Designing a minibinder for the RecR Toprim domain

How does a small helical protein grip a surface where leucines, methionines and prolines lie among charged side chains and exposed backbone? It has to cover the greasy groups without stranding the polar ones away from water or a partner. That was the problem posed by this site on the Toprim domain of the recombination protein RecR from Heliobacterium modesticaldum.

Target sequence: AVICVVEEPRDVVAVEKTREYRGHYHVLHGALSPIEGVGPEQLRISQLMARLADPELKEVIVATNPTVEGEATAAYLARLIKPMGVKVTRIAHGLP

Starting binder, 91 residues: GMGARIDAFEAAAPGMTRAEVRRTFGALLRKSLNVVIRYERLKRRGRNYAAPERLIRKMIAMPKRLIRRNPGLKDFFDPYIDFLESVLRAQ

All structures and binding changes here came from computer predictions of each variant's interface, not from measurements. Each variant was built on, and compared with, the best binder so far, called the template.

1. We begin with Asp82→Trp in the binder's fourth helix, where the aspartate hydrogen-bonded to target Tyr76. The mutation was predicted to strengthen binding and entered the template. Tryptophan lay against target Leu32, Pro40 and Tyr76, while binder Pro79 gained packing and a backbone hydrogen bond with that tyrosine. The broad ring probably covered this nonpolar patch better than a small acid could.

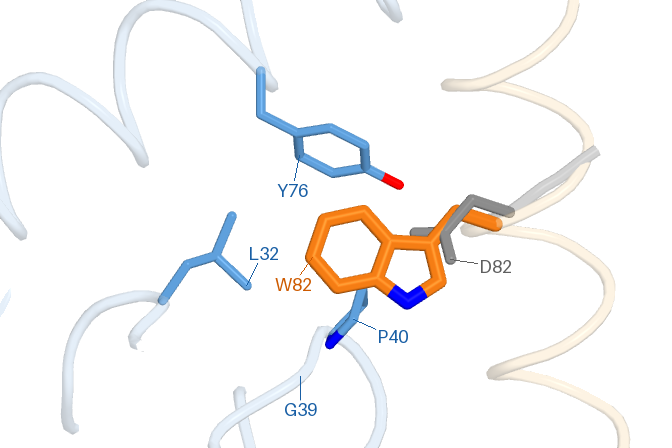
Asp82→Trp beside target Leu32, Gly39, Pro40 and Tyr76, with the old side chain gray, the new one orange and target residues blue. In every panel, a dashed line is a polar contact in that particular model; only those that persist from model to model count as bonds in the text.

2. Ala27→Ile changed a residue in the binder's second helix that only grazed target Pro83. The calculation was indifferent, and alanine stayed. Isoleucine made the same glancing contact, so its extra carbons apparently found little to cover.

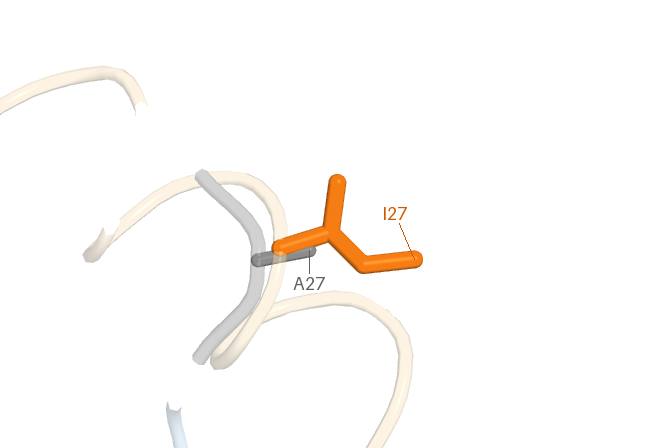
Ala27→Ile, with no target residue near enough to be drawn.

3. Farther along that helix, Ile37→Leu altered a side chain resting on target Ala50. This was expected to hurt badly and was dropped. Leucine still met Ala50, and binder Trp82 even added target Gly39, so the contacts did not explain the loss. Isoleucine's particular branching may have mattered.

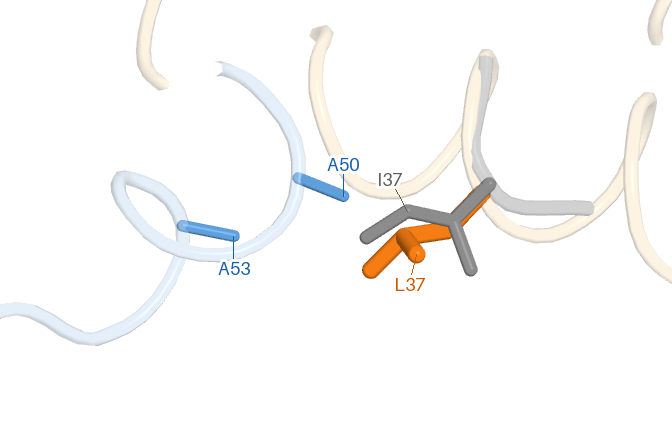
Ile37→Leu with target Ala50 and Ala53.

4. Leu29→Tyr put a ring where the second helix leaned on target Met84. It was predicted to be harmless but no help, and the template kept leucine. Tyrosine reached target Met49 and Leu80 as well as Met84, a reminder that touching more residues need not improve a design.

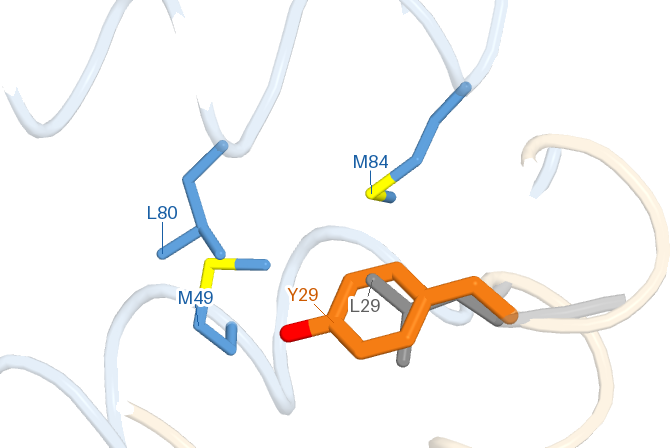
Leu29→Tyr with target Met49, Leu80 and Met84.

5. The next variant was Ala27→Ile/Phe83→Met. The alanine skimmed target Pro83, while the phenylalanine, in the fourth helix, sat among target Ile45, Ser46, Met49 and Leu80 and made a backbone hydrogen bond to Tyr76. The calculation strongly disfavored the pair, which was discarded. No reliable binding arrangement emerged. Since Ala27→Ile alone had been neutral, suspicion fell on methionine, a flexible substitute for a rigid ring.

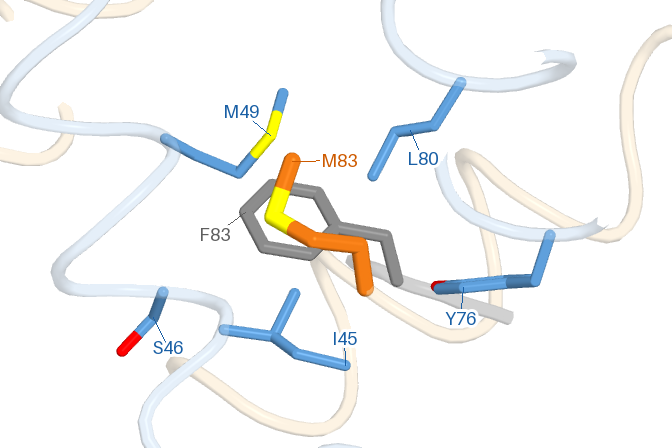
Phe83→Met with target Ile45, Ser46, Met49, Tyr76 and Leu80.

6. Ser86→Lys replaced a small fourth-helix residue tucked against target Pro40 and Glu41. Binding was predicted to weaken greatly, so serine remained. Despite its opposite charge, lysine hardly reached Glu41. Binder Leu33 also left target Met84, and hydrogen bonds to target Ser46 and Tyr76 disappeared. The long chain may have been too big for this spot, unsettling the wider interface.

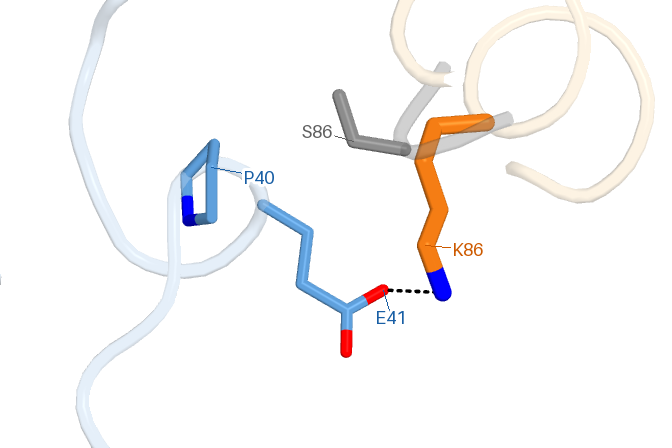
Ser86→Lys with target Pro40 and Glu41.

7. Leu33→Ile/Pro79→Gln involved both contacting helices. The leucine touched target Met49, Leu52, Ala53 and Met84, and the proline met target Tyr76 and Arg79. Together the mutations were predicted to be harmful, and neither was kept. Isoleucine held only Met49 and Met84, while glutamine added target Leu80 but lost the backbone bond to Tyr76. Binder Arg30 also lost its hydrogen bonds to the backbone of target Leu52, Asp54 and Leu57. These losses plausibly mattered, though neither mutation could be blamed alone.

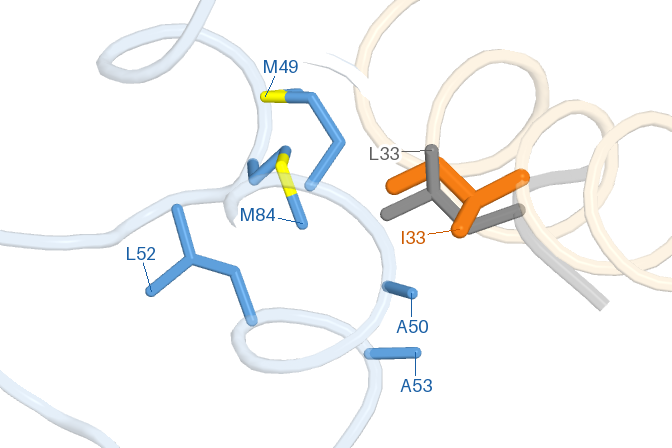
Leu33→Ile with target Met49, Ala50, Leu52, Ala53 and Met84.

8. Arg22→Glu/Phe83→Tyr changed a second-helix arginine lying on target Pro83, along with the ring among target Ile45, Ser46, Met49 and Leu80. The calculation favored this variant, which became the template. Glutamate scarcely touched Pro83, and tyrosine kept the ring's partners except Ile45. Binder Trp82 gained target Gly39, while binder Leu33 lost target Met84. Retaining an aromatic ring probably preserved the packing, but the gain could have come from either mutation.

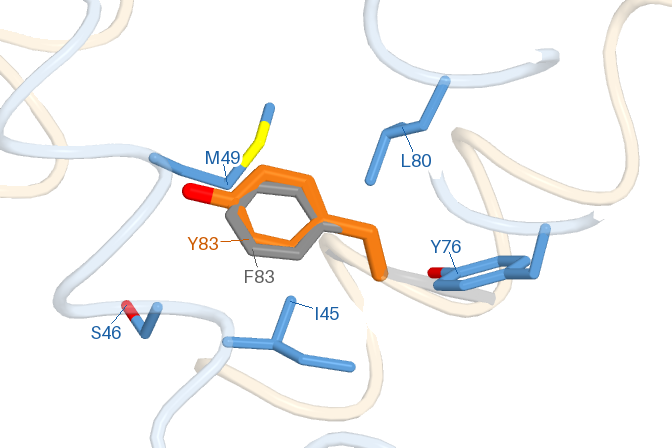
Phe83→Tyr with target Ile45, Ser46, Met49, Tyr76 and Leu80.

9. Ala4→Arg took us to the binder's first helix, where alanine had no lasting contact with the target. Predicted binding was essentially unchanged, and so the template stood. Arginine found no partner either, presumably because it lay outside the interface.

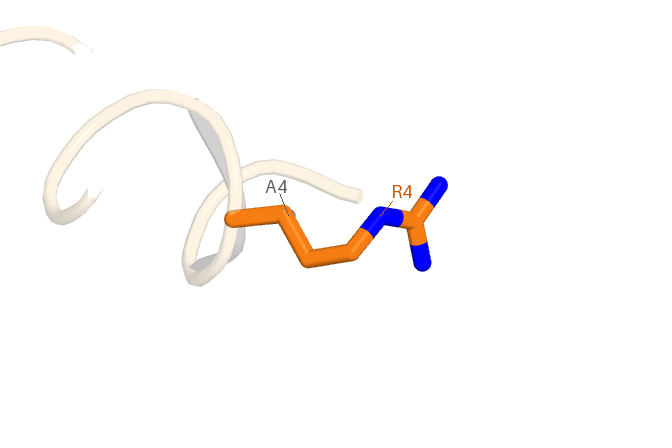
Ala4→Arg, with no target residue close enough to show.

10. Back in the fourth helix, Tyr80→Ser replaced a residue that covered target Leu80 and Pro83 and hydrogen-bonded to the backbone of target Arg79 and Leu80. The mutation was predicted to be helpful and was carried forward. Serine only brushed Leu80, but binder Pro79 now packed there, and binder Leu33 recovered target Met84. Removing the bulky ring may have let its neighbors settle better, outweighing the bonds it had made.

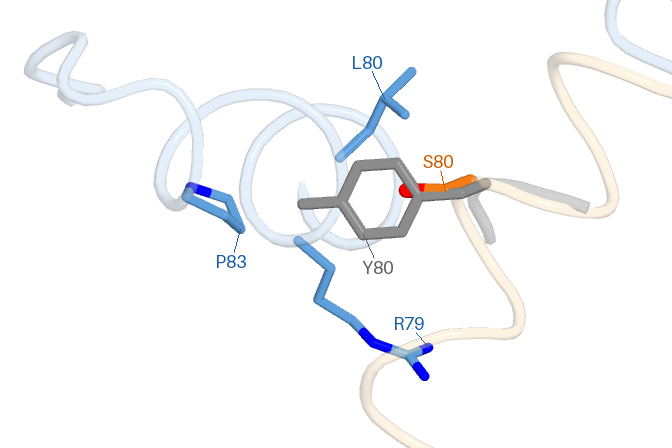
Binder Tyr80→Ser with target Arg79, Leu80 and Pro83.

11. Ser86→Asp returned to the serine beside target Pro40 and Glu41. This mutation was expected to hurt and was set aside. Aspartate pressed its negative charge close to that of Glu41, and binder Trp82 lost target Leu32, Gly39 and Pro40. Repulsion probably disturbed the neighboring packing.

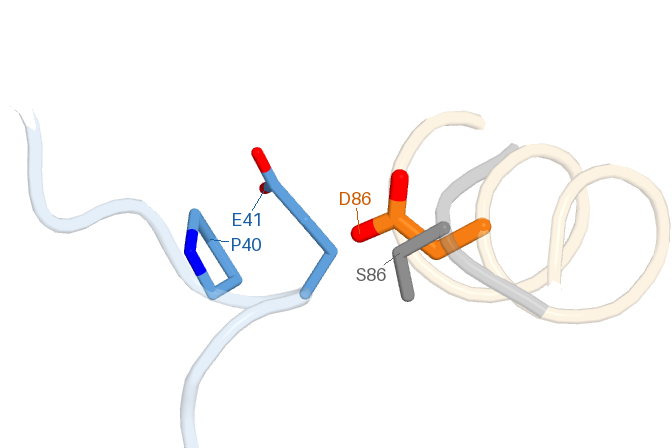
Ser86→Asp with target Pro40 and Glu41.

12. Asp75→Arg reversed the charge of a fourth-helix residue whose backbone hydrogen-bonded to target Arg79. It was predicted to be neutral, and aspartate stayed. The bond survived, and the new arginine lay against Arg79, bringing like charges together. Added packing may have offset repulsion, or the side chain may simply have mattered little.

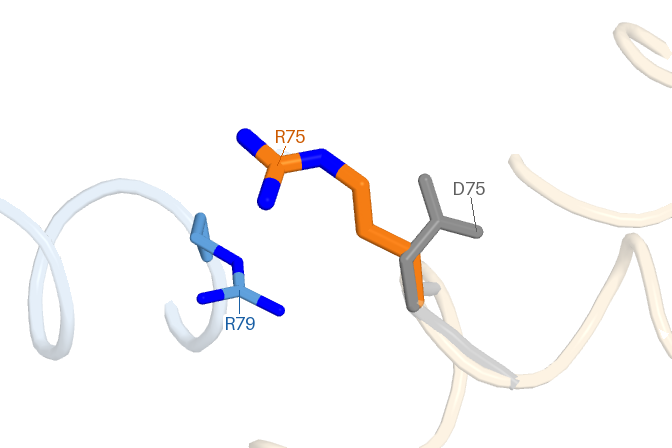
Asp75→Arg with target Arg79.

13. Leu29→Tyr came up again on the current template, with leucine still against target Met84. This time it was predicted to weaken binding sharply and was rejected. Tyrosine met only Met84, without its earlier reach to target Met49 and Leu80. That alone did not explain the drop, but the intervening mutations at binder positions 22, 80 and 83 may have left the ring harder to accommodate.

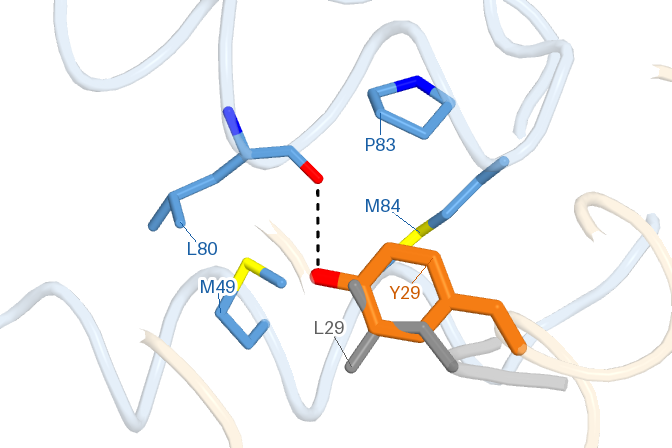
Leu29→Tyr with target Met49, Leu80, Pro83 and Met84.

14. Next came Arg30→Val/Phe76→Leu. The second-helix arginine lay along target Met84 and hydrogen-bonded to the backbone of Leu52, Asp54, Leu57 and Met84, while the fourth-helix phenylalanine rested on target Pro83. The pair was disfavored by the calculation and left behind. Valine kept the Met84 packing but none of those bonds, and leucine made no steady contact. Binder Glu22 picked up Pro83, and binder Leu33 lost Met84. The missing hydrogen bonds were a plausible cause, although this variant could not separate the mutations.

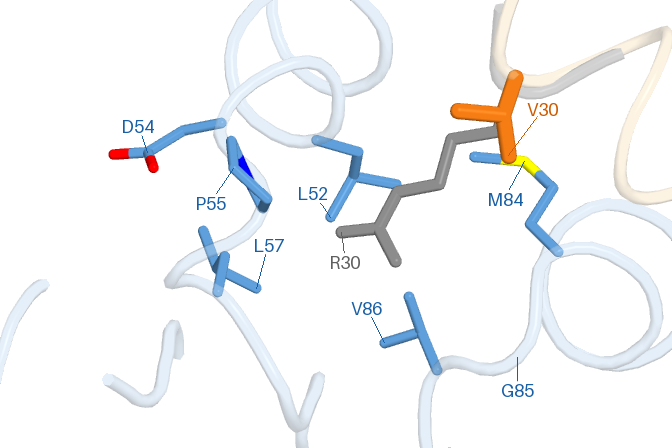
Arg30→Val with target residues including Leu52, Asp54, Leu57 and Met84.

15. Glu40→Ser shortened a second-helix side chain that hydrogen-bonded to target Ser46. It was expected neither to help nor to hurt, and glutamate remained. Serine had no persistent target contact, suggesting that the bond had been worth little, perhaps because water could replace it.

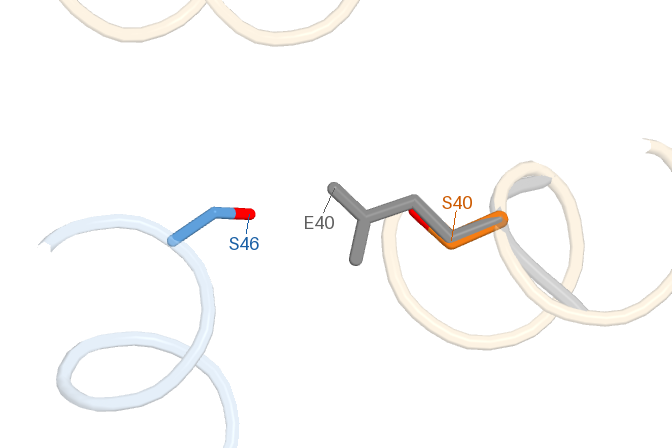
Glu40→Ser with target Ser46.

16. Arg23→Asp flipped a charge on the second helix, at the fringe of target Pro83. The calculation showed no real preference, so arginine stayed. Aspartate was equally peripheral, and although binder Trp82 lost target Gly39, neither that contact nor this charge seemed important.

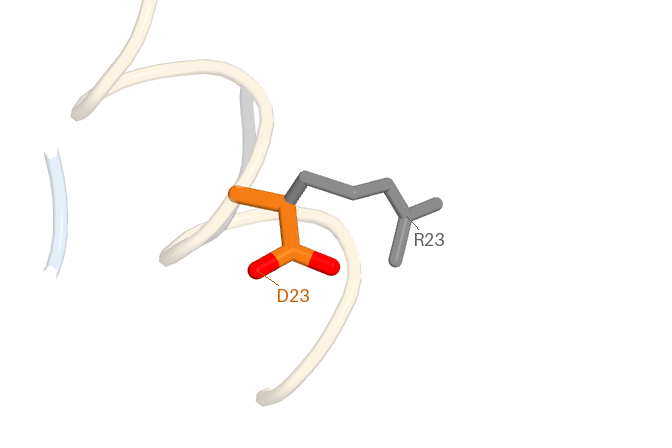
Arg23→Asp, with no target residue within drawing range.

17. Ala27→Tyr revisited the alanine that just brushed target Pro83. The mutation was predicted to be harmless, without benefit, and was not adopted. Like isoleucine, tyrosine only skimmed Pro83, so this position probably lay too far out for bulk to matter.

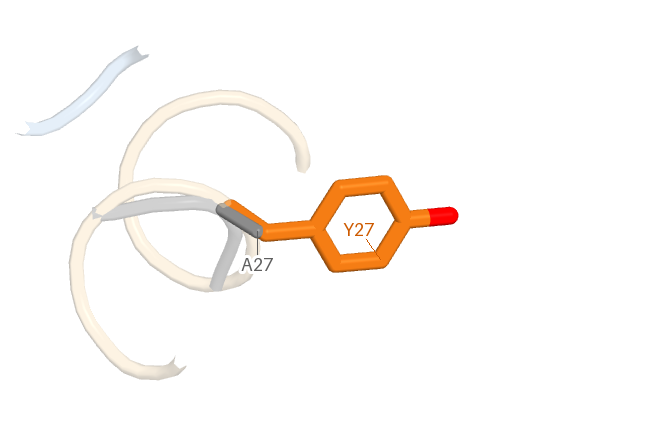
Ala27→Tyr, with no target residue near enough to appear.

18. Phe76→Leu, now alone, replaced the ring on target Pro83. Predicted binding held about steady, and the template kept phenylalanine. Leucine lost the contact, while binder Glu22 took it up, perhaps compensating. By inference, Arg30→Val had been the main liability in variant 14.

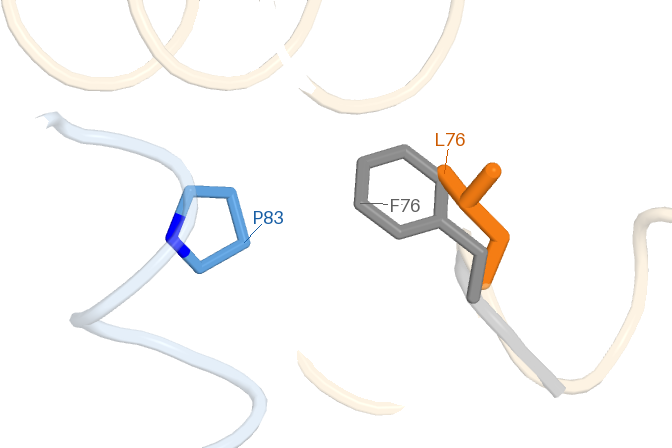
Phe76→Leu with target Pro83.

The best design overall was variant 10, carrying Arg22→Glu/Tyr80→Ser/Asp82→Trp/Phe83→Tyr. It was predicted to bind far better than the start, with a confidently modelled interface.

Final sequence: GMGARIDAFEAAAPGMTRAEVERTFGALLRKSLNVVIRYERLKRRGRNYAAPERLIRKMIAMPKRLIRRNPGLKDFFDPSIWYLESVLRAQ

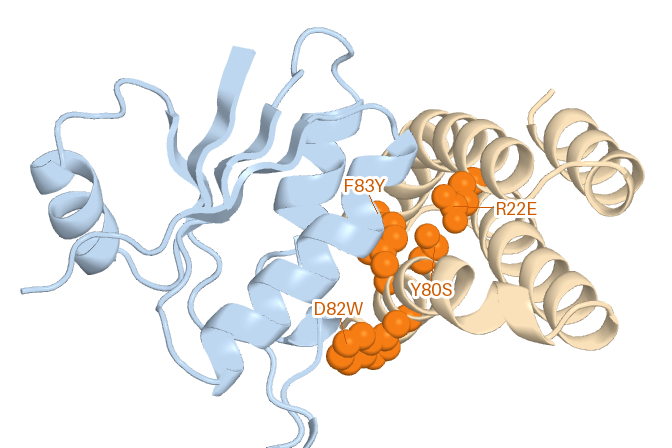
The final complex, with the target pale blue, the binder pale orange and side chains that differ from the start as orange spheres.

So what did this target want? The predictions favored a largely nonpolar face built from two binder helices. On the fourth, that meant tryptophan at 82 over target Leu32, Pro40 and Tyr76, an aromatic ring at 83 against target Met49 and Leu80, and small serines at 80 and 86. On the second, they favored Leu29 against target Met84, Ile37 against target Ala50 and, by inference, Arg30 bonding to the target's backbone. Binder Leu33 and Pro79 also seemed worth keeping, though they were only changed together.

The calculations argued against lysine or aspartate at binder position 86, leucine at 37 and probably methionine at 83, and against tyrosine at 29 once its surroundings had changed. They were indifferent to the single mutations tried at 4, 23, 27, 40, 75 and 76. Overall, they favored side chains whose size and shape suited their neighbors, even when that meant giving up a contact.